Antibody Fv variants against a Lactobacillales universal stress protein

The target is a universal stress protein from Lactobacillales, possibly a single domain of it: MPQEYQRVLVAIDGSKESDLAFKKAVQVAKRNKAALISLHVINDSDSVFSYGYAGIDLNQLIANETKESKEKLDTLLLYAKEQGVDSVQSIIEFGNPKKLIAKTIPEKEKIDLIIVGATGLNAIERVLVGSVASYVITHAACDVLVVRDEISE

The starting binder is an antibody Fv: VH: QVQLQQSGPRLVRPSQTLSLTCAISGDSTDWILDAYSWIRQSPSRGLEWLGRTYFYSRRLNDYAVSVKSRITVNPDTSRNQFTLQLNSVTPEDTALYYCARSDFPGWSGRGPFAYWGQGTLVTVSS VL: QSALTQPASVSGSPGQSITISCTGTSSDIGGYNYVSWYQQHPDKAPKVLLYEVRKRPSGVSSRFSGSKSGNTASLTISGLQAEDQADYHCSSKASGSTLVFGGGTKLTVL

Backbone model:
Amino acid sequence: MPQEYQRVLVAIDGSKESDLAFKKAVQVAKRNKAALISLHVINDSDSVFSYGYAGIDLNQLIANETKESKEKLDTLLLYAKEQGVDSVQSIIEFGNPKKLIAKTIPEKEKIDLIIVGATGLNAIERVLVGSVASYVITHAACDVLVVRDEISE
Amino acid sequence: QVQLQQSGPRLVRPSQTLSLTCAISGDSTDWILDAYSWIRQSPSRGLEWLGRTYFYSRRLNDYAVSVKSRITVNPDTSRNQFTLQLNSVTPEDTALYYCARSDFPGWSGRGPFAYWGQGTLVTVSS
Amino acid sequence: QSALTQPASVSGSPGQSITISCTGTSSDIGGYNYVSWYQQHPDKAPKVLLYEVRKRPSGVSSRFSGSKSGNTASLTISGLQAEDQADYHCSSKASGSTLVFGGGTKLTVL
């Protein structure tokens, strides 16, 4: 059987939709015998001057979030290996999620499929497709799969 | 469909240990991704989360500060169940006890509680 | 004392809209988008109505909606019906890997 996808990226942000996207990505990667790369972006772009101005230890704050994110991603990688995905890894990046998910990481990692949840943790009320998913659909150079939760009514 | 079935005594004497069991049935149980909690309810305190067992690189438990010194939550994945043990009970531990499961609970197993047991009213009295 | 503050009771007439508030701090509701709402009828276990502030599980009526502003989360029930008479509980993630509930609100449908 031909492999359609070889390197799959899934974006994780701690929402139910991103966890559903991860489960879908595991099935896609397994079916294609593809590498699975999980990406979590810590958005630090709007807080640097505020935290430094207020005397907050930005390095410790970033270190704590990085540790928590790594523990979650390690749990997801264990799940993927138990489901039969042989090549899995995780990436934690800092910056703008839209650009990192749509462009920067896919180009660096040679991604040919991006999988995202339809909405993220900061979803605006009654939005069917969030701003990250919309941006990725518009700007990605490869195929994009948008995963939805079942919508009530 | 997932069902949580509780069992255990309804009357416990002060200073003894309260033990409850929650048996899980259905096709979608996942001990790595899902989290399992005990929650109690009383007229004076409302709902009170007591603790959980979950997986976060390894099997972990978190407990509410109010009961941390007396509580143990034990998973038994081979029997598809988990237990509550609450030591040194007093009449203030009289409550309706629920077990609950969180599907896809976000970071560190924090909810929502999508599935609940039927509840066990436990009275602590002499 | 509950970590999250809800009114003890609210009431409304059939067809009206009502809102139940849940107020916390920047360390729980204000800091995270992990707010859930539960409906509880007498002698029944709680049932999740909303999660992640405003998301509805499959099978929950669109008459239930949620929002958050600052440290206050809100549950709104539109088109109030007799079967909406129940207790309503909010919960939130809090700092330090903890979870807290509100004190509960009894809704009476007049």

Binder residues are labelled HC (heavy chain) or LC (light chain) and numbered sequentially along each chain, without an antibody numbering scheme. Residues with neither label belong to the target. All structures and binding effects described here are computed predictions, and none has been measured.

The site combines helices and loops. In the starting design, the first two complementarity-determining regions of the heavy chain, CDR-H1 and CDR-H2, lie along a helical stretch from Glu68 to Glu82. CDR-H3 reaches from there to the loop at Asp13 and Gly14 and the helix bearing Lys16 and Asp19. The light chain also meets the region around Lys16, along with the loop around Leu121 and the target's C-terminal tail.

Adding LC p.Tyr34Phe to the starting design should make binding weaker. LC Tyr34, in CDR-L1, rests against Leu121 and hydrogen bonds to the backbone of Gly14. Phenylalanine keeps the ring but lacks the hydroxyl needed for that bond, which is the likely cost. The mutant cannot be placed reliably on the target, so this inference rests on the original contacts. The tyrosine stays.

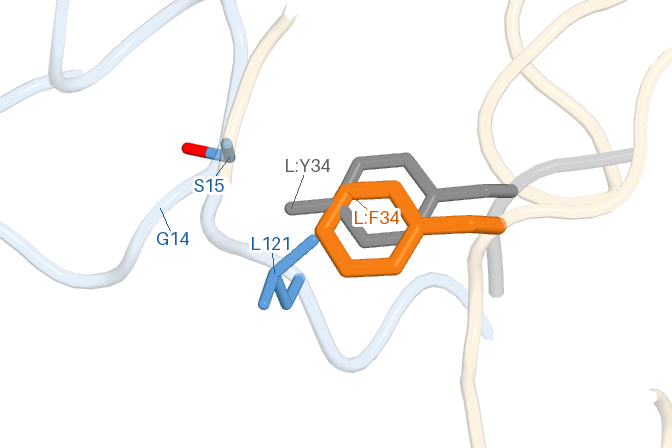
LC p.Tyr34Phe is shown with the old side chain in gray, the new one in orange, and target residues Gly14, Ser15 and Leu121 in blue. In every panel, a dashed line is a polar contact in that particular model; some don't hold up in repeat predictions, and the text doesn't count them.

The HC p.Trp107Phe mutation is predicted to compromise affinity for the target. In CDR-H3, HC Trp107 lies against Asp13, Gly14 and Lys72. Glycine leaves its backbone accessible to a broad, flat ring, and the smaller phenylalanine probably covers this surface less well, although the mutant's binding geometry is uncertain. The tryptophan is kept.

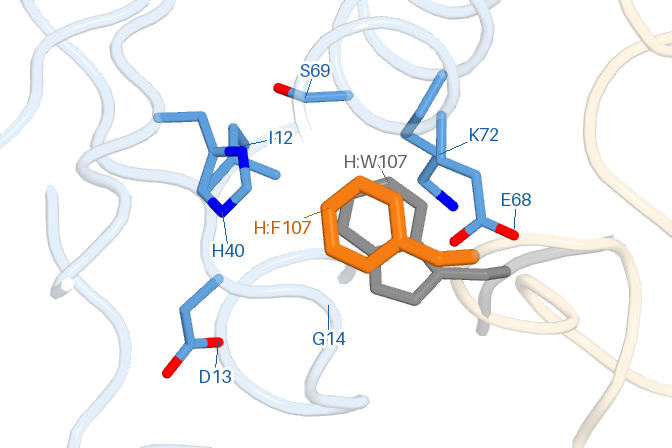
HC p.Trp107Phe is shown among target residues including Asp13, Gly14, His40 and Lys72.

For HC p.Ile32Thr, predicted binding is weakened relative to the best design so far, which is still the starting one. HC Ile32, in CDR-H1, touches Glu82. Threonine is also branched, but it is smaller and more polar, and may fit less well against the hydrocarbon part of the glutamate. No dependable structure of the mutant is available to check this, and the mutation is dropped.

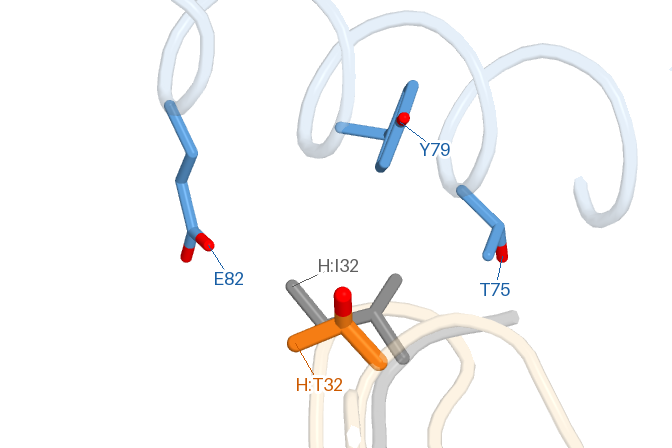
HC p.Ile32Thr is overlaid on the earlier design's pose, near Thr75, Tyr79 and Glu82.

Introducing HC p.Ser57Tyr is expected to weaken binding. HC Ser57, in CDR-H2, hydrogen bonds to Thr75 through its own backbone. Tyrosine could make the same bond in principle, but a loop held so close to a helix may have little room for a ring. Crowding remains a conjecture because the mutant's placement is unresolved. Serine is retained.

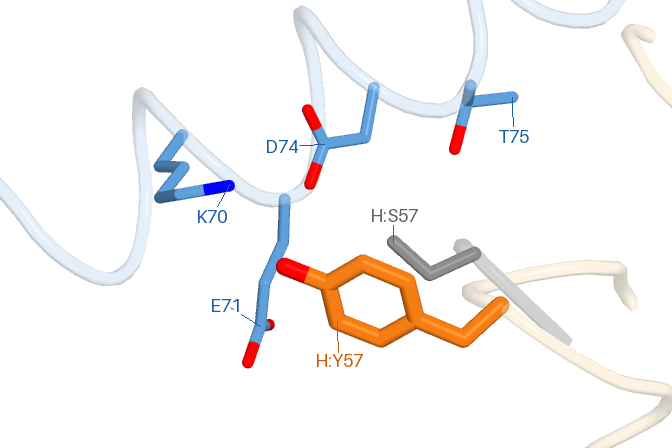
HC p.Ser57Tyr is overlaid on the earlier design's pose, beside Lys70, Glu71, Asp74 and Thr75.

Together, LC p.Tyr51Arg and LC p.Glu52Tyr are predicted to lower affinity for the target. The framework residue LC Tyr51 leans on Lys16 and hydrogen bonds to Asp149. Its CDR-L2 neighbour, LC Glu52, contacts Ser15 and Leu121 and hydrogen bonds to the Lys16 backbone. Arginine would bring positive charge near the lysine, while tyrosine would replace a good hydrogen bond acceptor with a bulky ring. Either could be responsible, and the modelled complex is too uncertain to say more. Neither is kept.

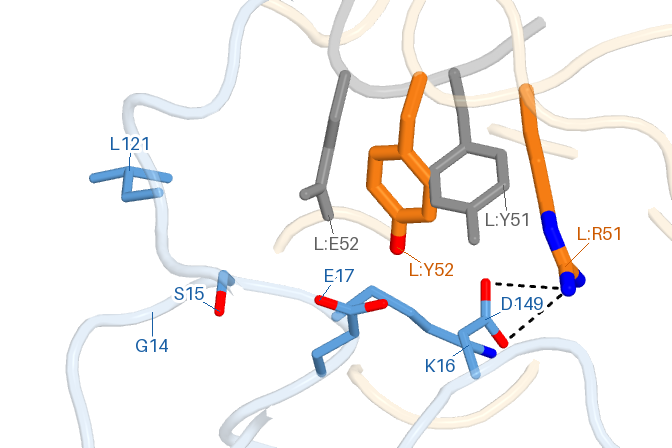
LC p.Tyr51Arg and LC p.Glu52Tyr are shown with target residues including Ser15, Lys16, Leu121 and Asp149.

With HC p.Phe104Tyr and HC p.Pro105Leu, predicted binding is improved relative to the best design so far. In the original CDR-H3, HC Phe104 touches Lys16, Asp19, Leu20 and Lys23, and HC Pro105 makes no lasting contact. In the mutant, HC Tyr104 lies against Ser15, Lys16 and Asp19, while HC Leu105 touches Lys72 and forms a backbone hydrogen bond to Asp19. Nearby, HC Asp103 gains a salt bridge with Lys16, and HC Trp107 reaches Ser69.

Proline restricts the backbone and has no amide hydrogen to donate, so replacing it may both permit the bond to Asp19 and let the loop settle. The share owed to each mutation is unknown, and both are carried forward.

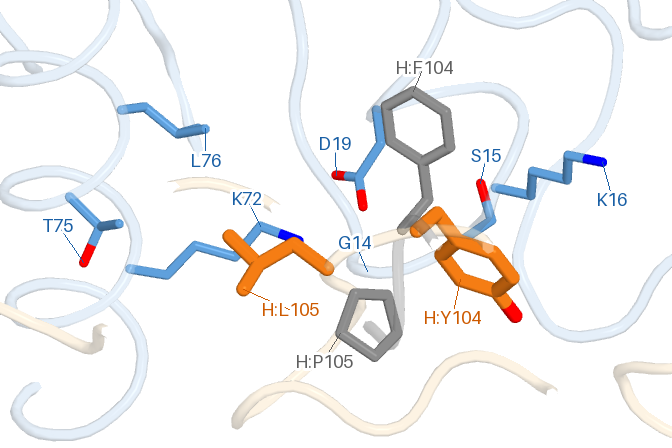
HC p.Phe104Tyr and HC p.Pro105Leu are shown with target residues including Ser15, Lys16, Asp19 and Lys72.

Adding LC p.Glu52Ile to this new design should make binding much weaker. Isoleucine might seem a good partner for Leu121, but its side chain cannot accept the hydrogen bond that LC Glu52 takes from the Lys16 backbone. The mutant has no well-defined position on the target, so the loss of that bond is only a plausible cause. Glutamate stays.

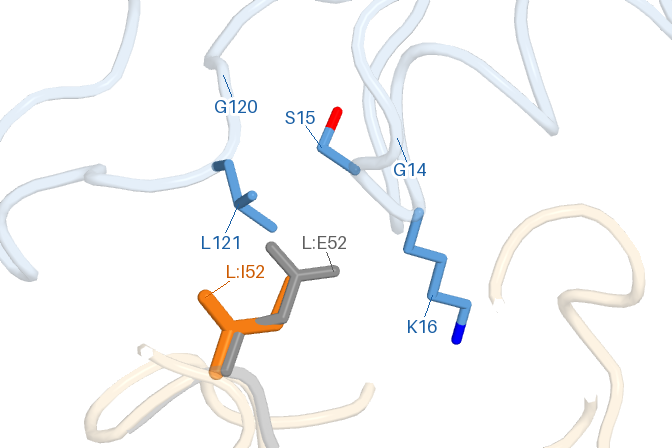
LC p.Glu52Ile is overlaid on the earlier design's pose, with target residues including Ser15, Lys16 and Leu121.

The HC p.Tyr104Asn mutation is predicted to compromise affinity severely. Asparagine is polar, like the tyrosine hydroxyl, but offers no ring to spread across Ser15, Lys16 and Asp19. Its own contacts cannot be assigned with confidence. The result suggests that the position needs aromatic bulk, and HC Tyr104 is retained.

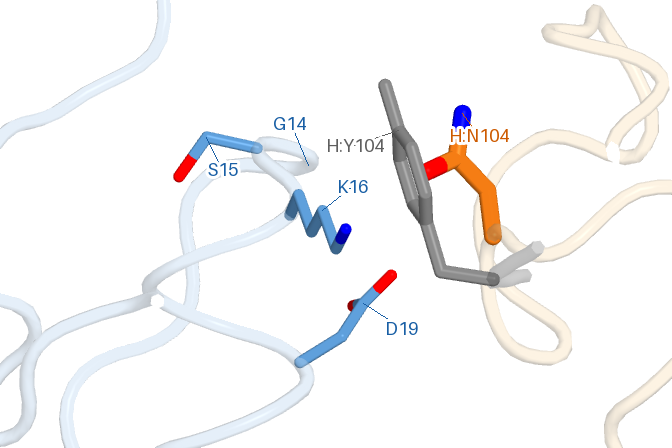
HC p.Tyr104Asn is shown beside Gly14, Ser15, Lys16 and Asp19.

For HC p.Leu60Arg, predicted binding is greatly improved relative to the best design so far. HC Leu60, in CDR-H2, has no persistent contact with the target, whereas arginine forms a salt bridge with Glu71. Its length and positive charge appear to suit this acidic part of the helix. HC Ser57 now also touches Glu71, and HC Ile32 meets Leu78. Farther away, Glu17 loses both its salt bridge with LC Lys55 and its unfavourable closeness to LC Glu52. The arginine is carried forward.

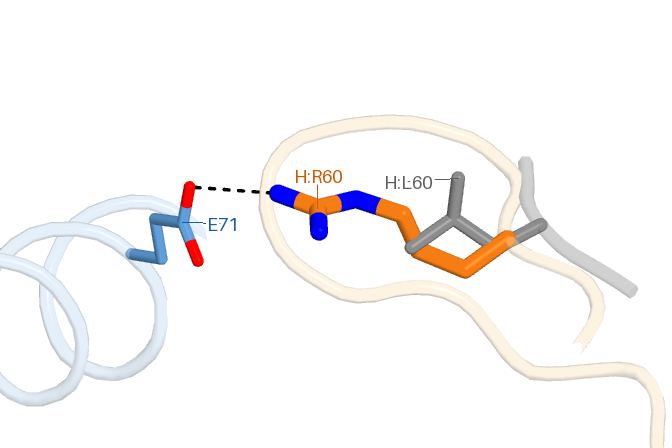
HC p.Leu60Arg is shown with target residue Glu71.

Adding HC p.Tyr104Asn and HC p.Trp107Phe together should make binding much weaker. HC Asn104 holds none of the tyrosine's contacts. HC Phe107 still touches Asp13, Gly14 and Lys72, but lacks the tryptophan's contacts with His40, Glu68 and Ser69. It also loses a hydrogen bond to the Asp13 backbone, having no ring NH to donate. In CDR-H2, some packing against the helix disappears as well. Each mutation was unfavourable alone in an earlier design, so both probably contribute, and neither is kept.

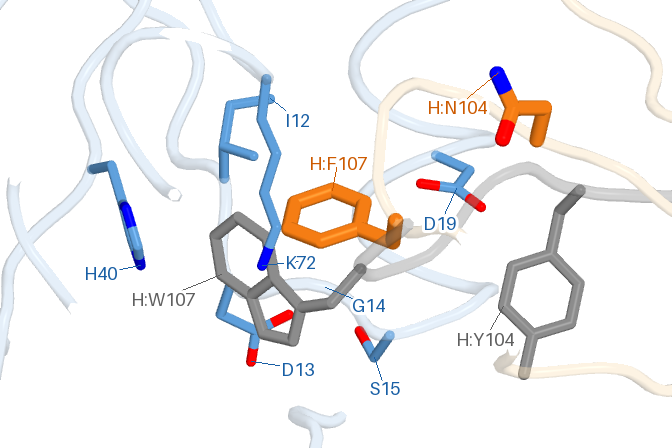
HC p.Tyr104Asn and HC p.Trp107Phe are shown with target residues including Asp13, Gly14, Asp19, His40 and Lys72.

The combination of HC p.Ser57Gln and LC p.Arg54Asn is predicted to reduce affinity sharply. HC Ser57 contacts Glu71 and Thr75, while LC Arg54, in CDR-L2, lies along Ile124 and Glu125 and hydrogen bonds to the Ala123 backbone. Neither replacement stays in contact with the target. The Fv shifts, gaining some contacts but losing others, including that of HC Leu33 with Lys23. Glutamine may be too large for its position and asparagine too short for its own, but their effects cannot be separated. Both are dropped.

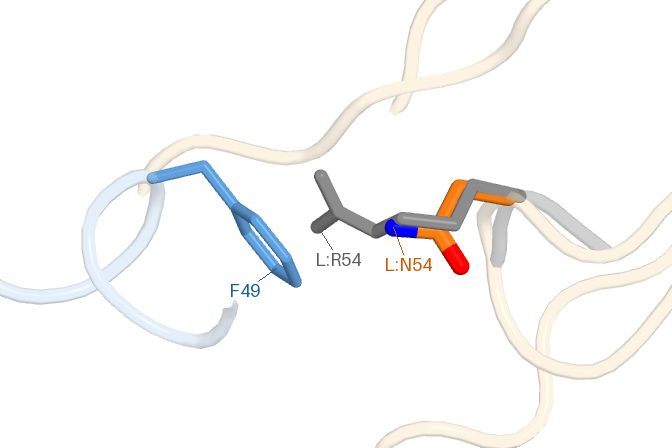
LC p.Arg54Asn is shown with target residue Phe49, with the old binder superimposed on the new pose.

With HC p.Tyr56His, predicted binding is greatly weakened relative to the best design so far. HC Tyr56, in CDR-H2, lies across Glu68, Glu71 and Lys72 and hydrogen bonds to the Glu68 backbone. Histidine keeps only the contact with Glu71. Its smaller ring apparently cannot span this turn of the helix or reach as far as the tyrosine hydroxyl. The tyrosine stays.

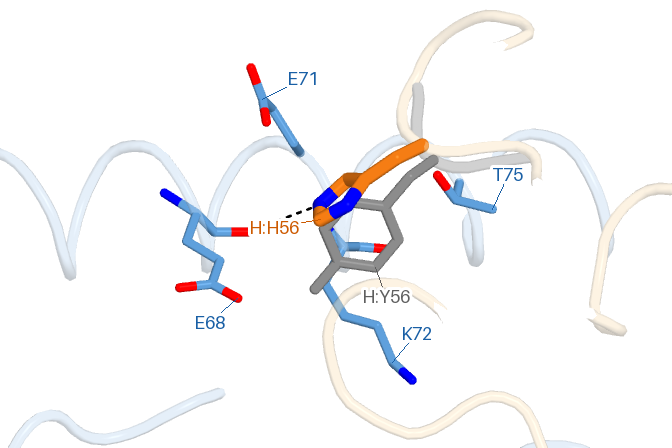
HC p.Tyr56His is shown beside Glu68, Glu71, Lys72 and Thr75.

Adding LC p.Lys93Ala to the binder should make binding tighter. Neither lysine nor alanine at this CDR-L3 position has a stable contact with the target, so direct contacts do not explain the result. Elsewhere, HC Arg110 regains a salt bridge with Glu68 seen in the starting design, and LC Arg54 adds a hydrogen bond to the Ile124 backbone. On the other hand, HC Ile32 leaves Leu78, and LC Arg56 comes near the similarly charged Arg126. An indirect effect on neighbouring loops is possible. The alanine is carried forward.

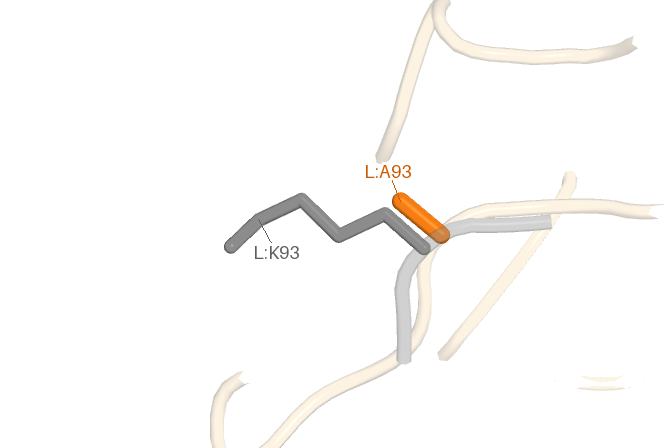
LC p.Lys93Ala is shown with no target residue near enough to be drawn.

The LC p.Glu52Arg mutation is predicted to cause a large loss of affinity. Arginine still touches Leu121 and forms a salt bridge with Glu65, but gives up the contact with Ser15 and the bond to the Lys16 backbone. The Fv moves on the target, and HC Tyr56 loses its bond to Glu68. A new salt bridge seems unable to pay for this rearrangement. Like isoleucine and tyrosine, arginine lacks the carboxylate that appears to anchor this position, and glutamate is retained.

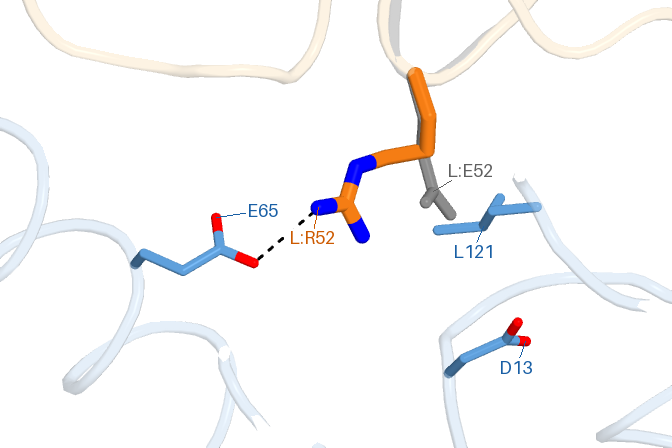
LC p.Glu52Arg is shown with Asp13, Glu65 and Leu121, with the old binder superimposed on the new pose.

The best design of the series carries HC p.Leu60Arg, HC p.Phe104Tyr, HC p.Pro105Leu and LC p.Lys93Ala. It is predicted to bind far better than the starting design, and its interface is modelled with confidence.

Its sequence is: VH: QVQLQQSGPRLVRPSQTLSLTCAISGDSTDWILDAYSWIRQSPSRGLEWLGRTYFYSRRRNDYAVSVKSRITVNPDTSRNQFTLQLNSVTPEDTALYYCARSDYLGWSGRGPFAYWGQGTLVTVSS VL: QSALTQPASVSGSPGQSITISCTGTSSDIGGYNYVSWYQQHPDKAPKVLLYEVRKRPSGVSSRFSGSKSGNTASLTISGLQAEDQADYHCSSAASGSTLVFGGGTKLTVL

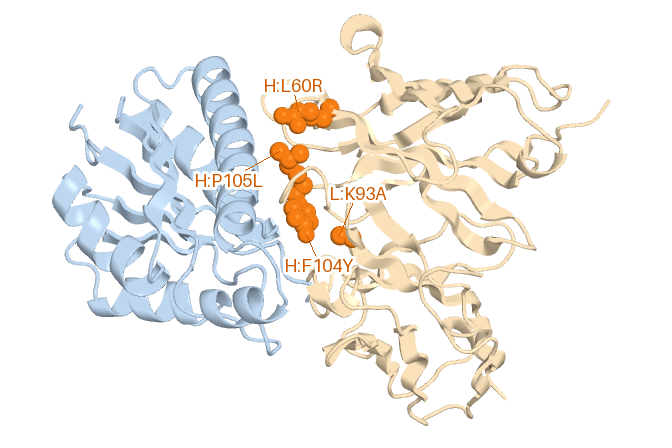
The final complex is shown with the target in pale blue, the binder in pale orange, and side chains that differ from the start as orange spheres.

Against this target, the predictions favour large aromatic side chains at HC Tyr56, HC Tyr104 and HC Trp107. They also favour side chains that hydrogen bond to the target's backbone, as HC Tyr56 does at Glu68, HC Trp107 at Asp13, LC Tyr34 at Gly14 and LC Glu52 at Lys16. Along the helix, they prefer a long, positive residue at HC position 60, facing Glu71, and isoleucine over threonine at HC position 32. HC Leu105 is favoured together with HC Tyr104, and alanine over lysine at LC position 93, outside the contact surface.

The predictions argue against shrinking those aromatic rings, removing the hydroxyl of LC Tyr34, or making LC position 52 hydrophobic or positive. HC position 57 appears best kept small. Keeping the long LC Arg54 against the loop at Ala123 also looks prudent, although its replacement is assessed only as part of a pair.